The target is bacterial ferrous iron transport protein A.

Target sequence: MFAQKMTLTGSSLSLLRVGERGTIISIQNTDDRTAGKLRSMGLSPGASFKLKQRSPSFTIEVGNRSLQLDDKMQRSLYVRIIGGI

Starting minibinder: HRSRLKANMLELLYQIRYLFKEFGLPEGILNELEEVIKEVENSGSYDEIYNAARFYAFYLAQSDNPKAQAAADDVEDMMLKYQDEEYEFENQ

Predicted complex (target, then binder):
């Protein structure tokens, strides 16, 4: 029952759980310098990722790379969750 | 412990409903949120309530209104605090 109604999948990246995967929808609520850095790291809209860990660092996997994100970066990214766990 | 954290997360979902009304979000999405609340408030798991709350906070964050964006940030901060409390209880 809930699964069909709960397929709504948008989220702040900061609220994902370890093992969830998705794609970047947008970079929001941040300055141009931070947005530019995120894009240079490959975190543009459409990019795919997987959340590897939240502690000791918030780390995502993009392709074969592991990227550590600080709190500001995590909260600047909005994503569509595709699966995981 | 889980019962208290579930109640806290459900209260955040109610707060998001209040914010949808306060900021005048479209009636269609408010009606969807109302239906989701009815489905989860008595029999939903913590995970179902969490997933609903993070999605509707996301929807609020997409608003062009800076006050709605700020309210979404506050809800997301509370969700992170409750998530940290859950982790602490599980490691006691």
């Amino acid at each position: 029952m809930f699964a069909q109604k709960m397929t709504l999948t948008g989220s702040s990246l900061s609220l994902l759980r370890v093992g969830e995967r998705g794609t970047i929808i947008s970079i929001q609520n941040t300055d141009d310098r931070t947005a530019g850095k995120l894009r240079s790291m490959g975190l543009s809209p459409g990019a795919s990722f997987k959340l590897k860990q939240r502690s000791p660092s918030f780390t995502i996997e993009v392709g074969n790379r592991s990227l550590q994100l600080d709190d500001k970066m995590q909260r600047s990214l909005y994503v569509r969750i595709i699966g995981g766990i | 412990h889980r019962s208290r954290l579930k109640a806290n997360m459900l209260e955040l979902l109610y707060q998001i409903r209040y914010l949808f009304k306060e900021f005048g979000l479209p009636e269609g999405i408010l009606n969807e949120l109302e239906e989701v609340i009815k489905e989860v408030e008595n029999s939903g798991s913590y995970d179902e309530i969490y997933n609903a709350a993070r999605f509707y906070a996301f929807y609020l964050a997409q608003s062009d209104n800076p006050k709605a964006q700020a309210a979404a940030d506050d809800v997301e901060d509370m969700m992170l605090k409750y998530q940290d409390e859950e982790y602490e209880f599980e490691n006691q």

All structures and binding effects here are computed estimates that await experimental confirmation.

## Round 1

The starting design, as first parent, receives p.Val40Ile/p.Tyr46Glu/p.Glu48Met/p.Gln62Trp. In binder helix 3, Gln62 hydrogen-bonds to target Gln28, while Tyr46 and Glu48 graze target Arg17 and Phe2; Val40 has no stable contact. What the set does, in the prediction, is reduce binding.

Trp62 rests on target Ile25 and Tyr78, and binder Glu76 gains hydrogen bonds to target Ser12 and Ser14. These may not repay the lost Gln28 bond, though no mutation is isolated. The parent stays.

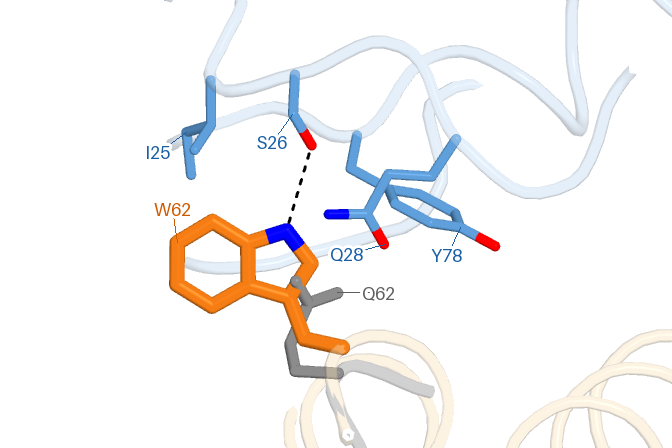
Binder p.Gln62Trp near target Ile25, Gln28 and Tyr78, with the old side chain gray, the new one orange and target residues blue. Throughout, dashed lines are the polar contacts of just the one model drawn; only those that persist from model to model count as bonds in the text.

## Round 2

In p.Asn8Ala/p.Phe55Glu, binder Asn8 has no lasting contact, and Phe55 in helix 3 lies against target Leu8 and Gly10. Versus the parent, this variant is probably the weaker binder, and it is dropped.

Glu55 reaches target Met6 and Leu8 but leaves Gly10. A carboxylate likely suits this greasy patch less than a flat ring does.

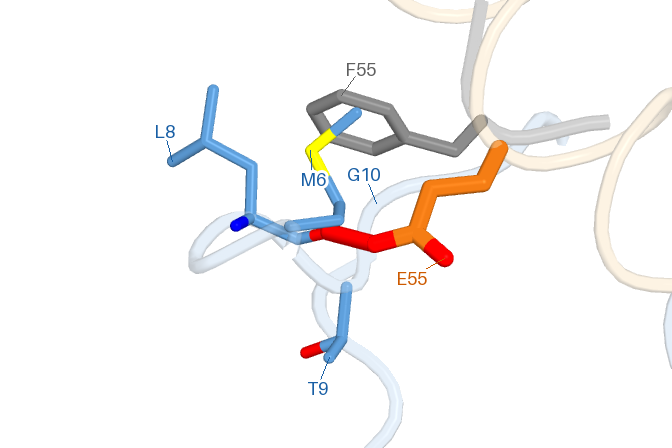
Binder p.Phe55Glu near target Met6, Leu8 and Gly10.

## Round 3

The pair p.Glu48Leu/p.Phe55Ile replaces the binder's glancing contact with target Phe2 and its ring over Leu8 and Gly10. Should it be made, recognition of the target is predicted to deteriorate.

Ile55 only brushes target Met6 and Gly10, although binder Gln83 gains a bond to the target's Leu16 backbone. Hydrophobicity alone seems insufficient without the ring's reach. Neither mutation is kept.

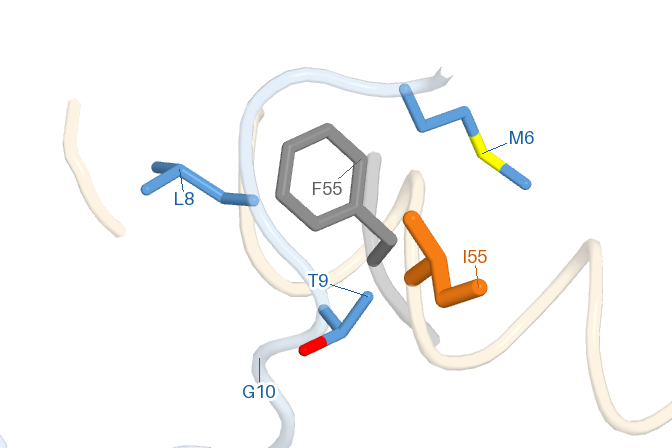
Binder p.Phe55Ile near target Met6, Leu8 and Gly10.

## Round 4

Next is p.Arg54His/p.Leu80His/p.Gln83Val/p.Glu86Pro. Binder Arg54, in helix 3, lies along target Ser11 and Leu15, hydrogen-bonds to the Leu15 backbone and forms a salt bridge with Glu20. In helix 4, Leu80 covers target Ser14 and Leu15, Gln83 skims target Leu16 and Arg54, and Glu86 holds no contact. Assuming the binder acquires these mutations, the modelled complex is far less stable.

No reliable pose emerges, and the parent stays. Histidine probably cannot match arginine's reach and charge, and proline may also distort helix 4.

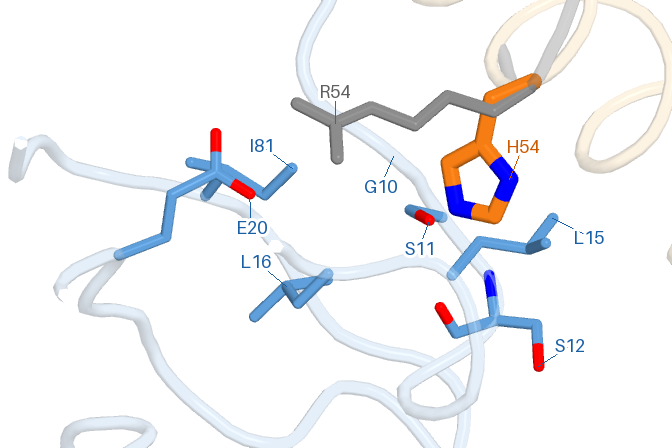
Binder p.Arg54His, laid onto the parent's pose, near target Ser11, Leu15 and Glu20.

## Round 5

The mutations p.Glu39Asp/p.Glu48Lys alter binder glutamates in helices 2 and 3 that just graze target Phe2. What happens to predicted binding is that it stays roughly put.

Neither new residue holds a contact. Even a charge reversal is tolerated, suggesting that this edge contributes little. The parent is retained.

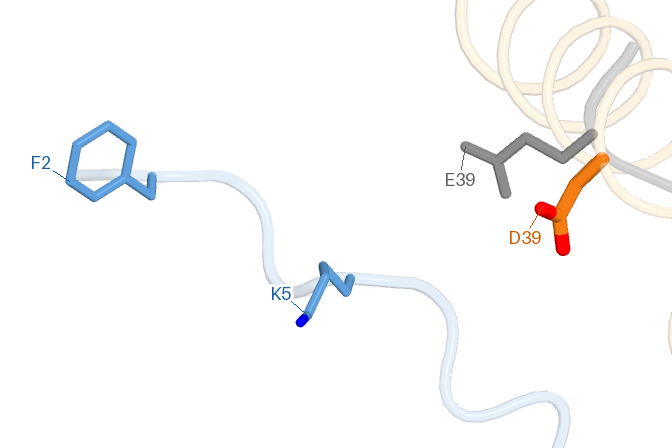
Binder p.Glu39Asp near target Phe2 and Lys5.

## Round 6

With p.Glu48Pro/p.Leu80Gly, the binder changes peripheral Glu48 and the leucine covering target Ser14 and Leu15. Should it carry both, its predicted affinity falls sharply.

Gly80 scarcely reaches Leu15, and a new contact between binder Arg54 and target Ile81 does not compensate. Lost packing is a likely cause, but proline and glycine can also destabilize helices. The pair is discarded.

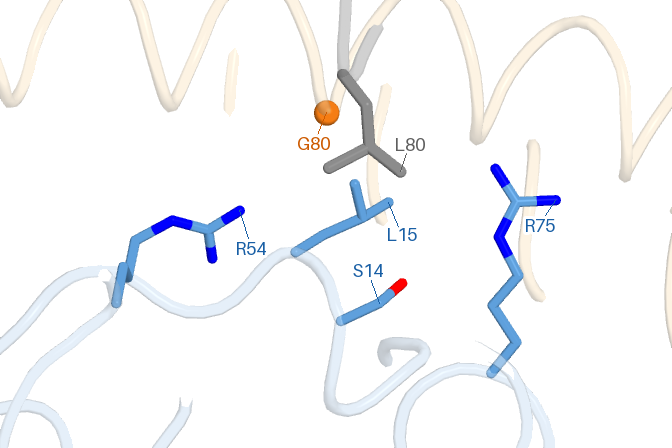
Binder p.Leu80Gly near target Ser14, Leu15 and Arg75.

## Round 7

The set p.Asp47Ser/p.Glu48Arg/p.Glu76Lys/p.Asp77Asn removes acidic binder residues. Asp47 and Asp77 form salt bridges with target Arg17 and Arg75 respectively, Glu76 leans on Leu15, and Glu48 grazes Phe2. Basically, the set is computed to reduce binding.

Ser47 and Asn77 keep their partners through hydrogen bonds only, and Lys76 puts positive charge beside target Arg75. These arginines appear to prefer acidic neighbours. The parent stays.

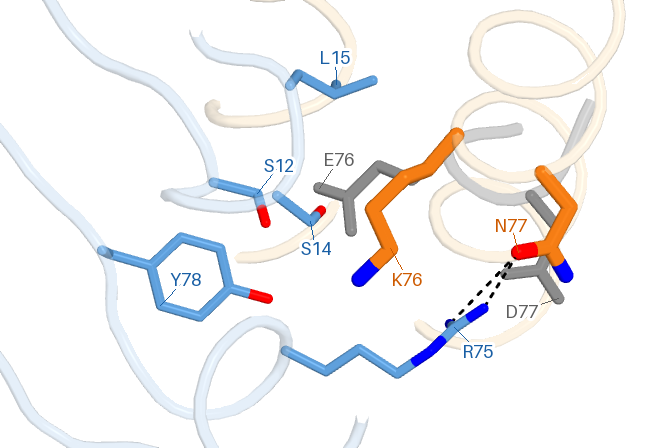
Binder p.Glu76Lys/p.Asp77Asn near target Leu15 and Arg75.

## Round 8

In p.Arg54Gln/p.Leu80Lys, both original binder residues touch target Leu15, and the arginine also pairs with Glu20. Versus the parent, the variant is predicted to be a much weaker binder, and it is set aside.

The complex cannot be placed with confidence. Glutamine cannot form the salt bridge, and lysine brings charge to a nonpolar contact; either could be responsible.

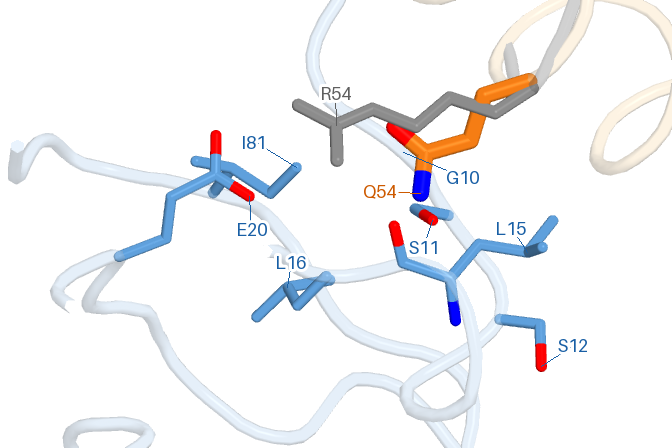
Binder p.Arg54Gln, superimposed on the parent's pose, near target Ser11, Leu15 and Glu20.

## Round 9

Here the binder takes p.Glu39Ala/p.Glu48Met/p.Arg54Ile/p.Tyr56Pro. The glutamates skim target Phe2, Arg54 engages Ser11, Leu15 and Glu20, and Tyr56 rests on Leu8. Should these mutations be made, modelled recognition deteriorates severely.

No trustworthy pose results. Isoleucine lacks arginine's polar tip, and proline may kink helix 3, which carries much of the interface. Nothing is carried forward.

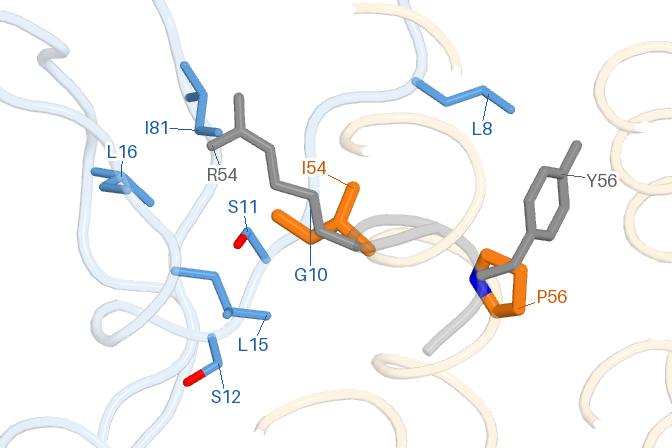
Binder p.Arg54Ile/p.Tyr56Pro, laid onto the parent's pose, near target Leu8, Ser11 and Leu15.

## Round 10

The set p.Tyr50Phe/p.Arg54Lys/p.Phe55Asn/p.Leu80Glu includes binder Tyr50, which lies against target Arg17 and, like binder Arg54, bonds to the Leu15 backbone. Phe55 covers target Leu8 and Gly10, and Leu80 covers Ser14 and Leu15. Assuming the binder acquires all four, the complex is expected to be far less stable.

The pose becomes uncertain, and the parent stays. Tyrosine's hydroxyl goes and nonpolar contacts turn polar, so whether lysine alone could replace arginine remains open.

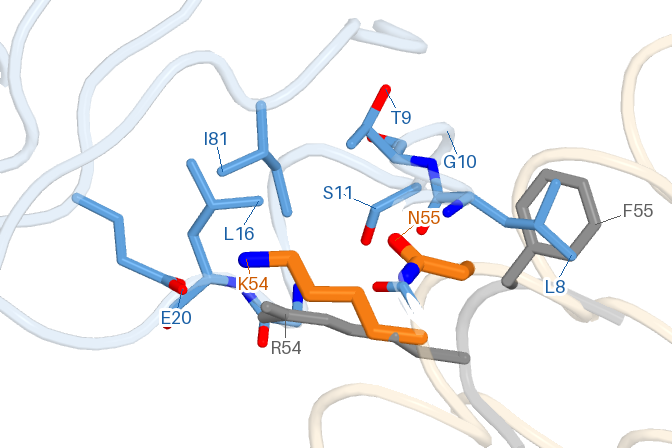
Binder p.Arg54Lys/p.Phe55Asn, overlaid on the parent's pose, near target Leu8, Gly10, Leu15 and Glu20.

## Round 11

The pair p.Arg54Glu/p.Glu86Ile changes the binder's partner for target Glu20 and a helix 4 residue with no steady contact. What happens to computed binding is that it goes down steeply.

There is no dependable pose. Glu54 would probably repel target Glu20, and since Glu86 holds no contact, the arginine is the likelier loss. The pair is dropped.

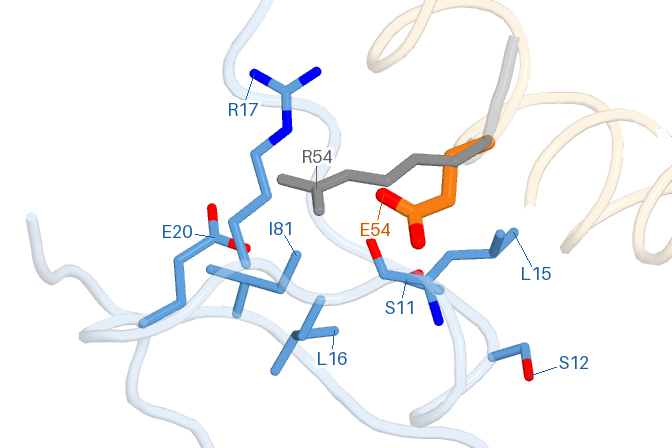
Binder p.Arg54Glu, placed on the parent's pose, near target Leu15, Arg17 and Glu20.

## Round 12

In p.Glu39Ile/p.Arg54Gln/p.Phe55Tyr/p.Asp77Leu, binder Arg54 and Asp77 pair with target Glu20 and Arg75, Phe55 covers Leu8 and Gly10, and Glu39 brushes Phe2. Should the binder carry this set, its predicted affinity falls a long way.

No convincing pose is found. Removing both charge pairs could explain this, leaving the effect of Tyr55 unknown. The parent stays.

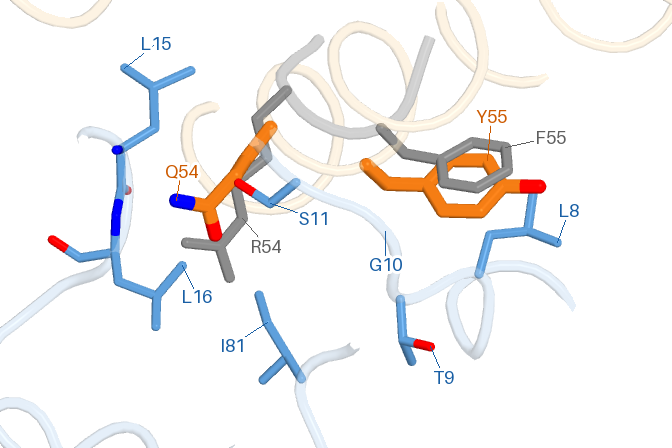
Binder p.Arg54Gln/p.Phe55Tyr, laid onto the parent's pose, near target Leu8, Gly10 and Leu15.

## Round 13

The mutations p.Arg54Leu/p.Leu80Gln again alter binder residues that meet target Leu15, the arginine also reaching Glu20. What they do, in the model, is greatly reduce binding.

The placement is again unreliable. Leucine might mimic arginine's nonpolar stem but not its hydrogen bonding or charge, while Gln80 probably suits Leu15 less well. Both are discarded.

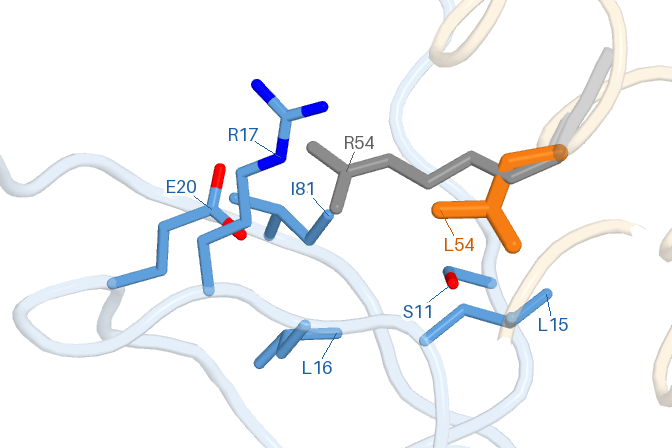
Binder p.Arg54Leu, superimposed on the parent's pose, near target Ser11, Leu15 and Glu20.

## Round 14

In p.Ala52Ser/p.Glu76Ala, binder Ala52 in helix 3 has no stable contact, and Glu76 in helix 4 leans on target Leu15. Versus the parent, the variant is predicted to be about as good a binder.

Ala76 still touches Leu15, so this contact apparently needs neither length nor charge. The parent is retained.

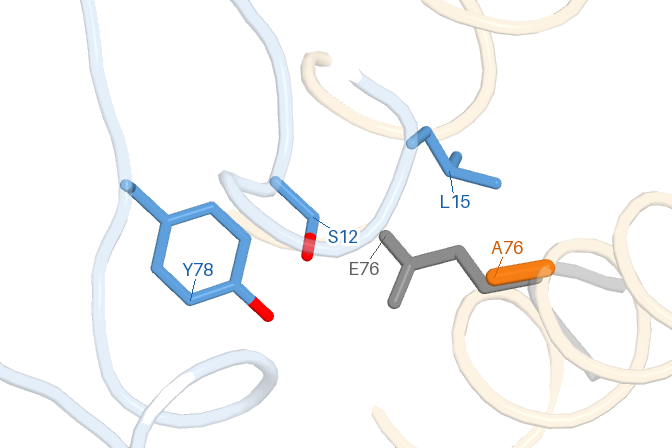
Binder p.Glu76Ala near target Ser12, Leu15 and Tyr78.

## Round 15

The pair p.Tyr56Phe/p.Tyr59Leu replaces tyrosines in binder helix 3. Tyr56 rests on target Leu8, and Tyr59 makes no lasting contact. Should it be made, recognition is predicted to improve, and this variant becomes the parent.

Phe56 keeps Leu8, and Leu59 stays out of contact. Binder Glu76 gains hydrogen bonds to target Ser12 and Ser14 and packs against Arg75. The same gains appear in round 1, so contacts alone do not explain the result.

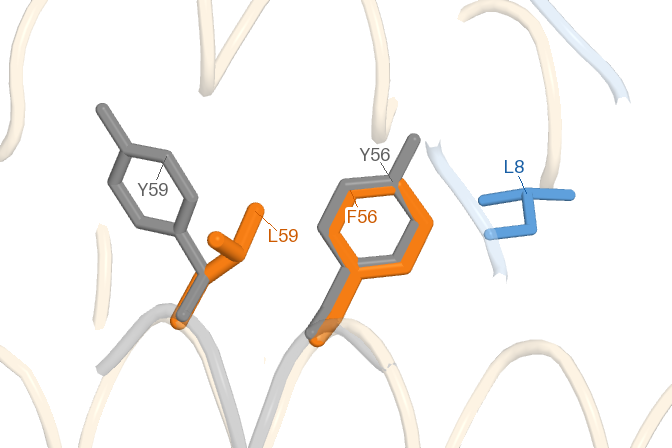
Binder p.Tyr56Phe/p.Tyr59Leu near target Leu8.

## Round 16

The new parent receives p.Phe56Leu/p.Gln62Leu. Its Phe56 touches target Leu8, and Gln62 hydrogen-bonds to target Gln28. Assuming the binder acquires both, the modelled complex is less stable.

Leu56 loses Leu8, and Leu62 trades the hydrogen bond for packing against target Tyr78. As with tryptophan in round 1, nonpolar contact at 62 may be a poor exchange, though position 56 could share the blame. The parent stays.

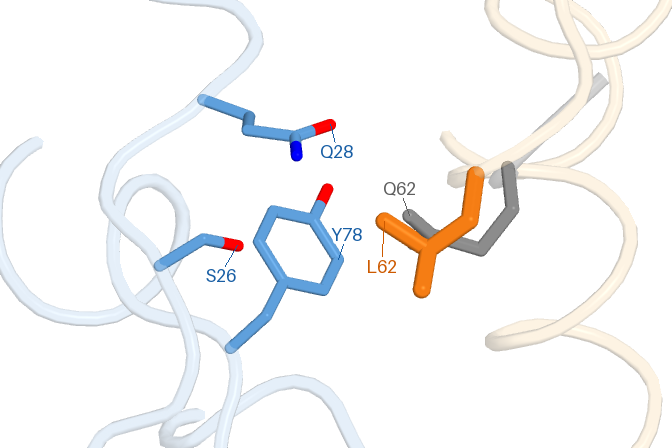
Binder p.Gln62Leu near target Ser26, Gln28 and Tyr78.

## Round 17

In p.Lys6Ala/p.Ile29Asp/p.Asp73Gln/p.Gln83Leu, binder Lys6 and Ile29 have no steady contacts. In helix 4, Asp73 makes a backbone hydrogen bond with target Arg75, and Gln83 now bonds to and lies against the target's Arg54. What happens to predicted binding is that it goes up, and all four are kept.

Gln73 adds hydrogen bonds to target Arg75 and Tyr78, and Leu83 packs against target Leu15 and Arg54. Binder Glu76 leaves Ser12, Ser14 and Leu15 for a bond to Tyr78, Leu80 reaches Arg75, and Tyr87 bonds to the Val18 backbone. Helix 4 may sit more snugly, but no single mutation can be credited.

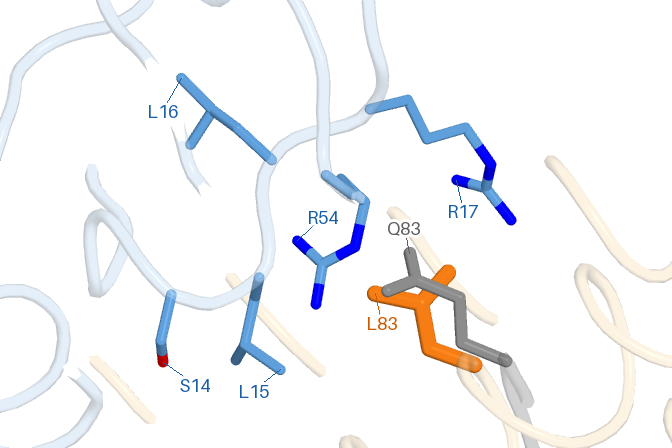
Binder p.Gln83Leu near target Leu15, Leu16 and Arg54.

## What the target favors

The best design comes from round 17. It carries p.Lys6Ala/p.Ile29Asp/p.Tyr56Phe/p.Tyr59Leu/p.Asp73Gln/p.Gln83Leu and is predicted, with a confident interface, to bind better than the start.

Final sequence: HRSRLAANMLELLYQIRYLFKEFGLPEGDLNELEEVIKEVENSGSYDEIYNAARFFAFLLAQSDNPKAQAAAQDVEDMMLKYLDEEYEFENQ

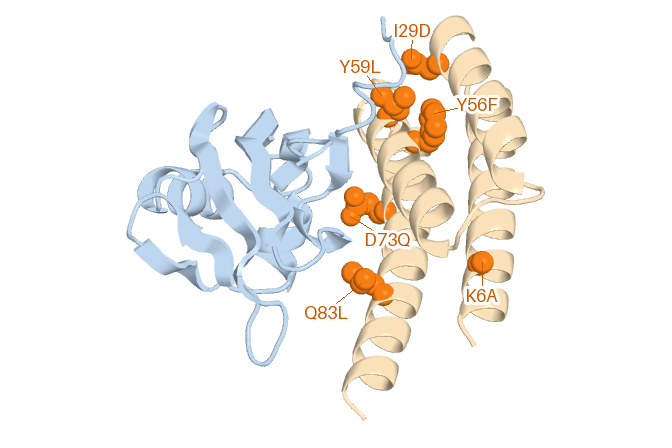
The whole final complex, with the target pale blue, the binder pale orange and side chains that differ from the start as orange spheres.

On binder helix 3, the predictions favor Arg54 for target Glu20 and, with Tyr50, for the Leu15 backbone. Every variant lacking this arginine loses its pose, although each carries other mutations too. Aromatic Phe55 and Phe58 cover the target surface from Leu8 and Gly10 to Ile25 and Tyr78, and polar Gln62 meets Gln28.

On helix 4, they favor nonpolar Met79, Leu80 and Leu83 around target Leu15, and Gln73 for bonding to Arg75 and Tyr78. Acidic binder residues complement the target's arginines, with Asp47 and Glu86 facing Arg17, and Glu76 and Asp77 facing Arg75, although alanine at 76 is tolerated in the starting design.

The predictions argue against replacing binder Arg54, shrinking Phe55 or Leu80 or making them polar, and putting a hydrophobic residue at 62. They also disfavor positive charge beside target Arg75, and proline or glycine within the binding helices.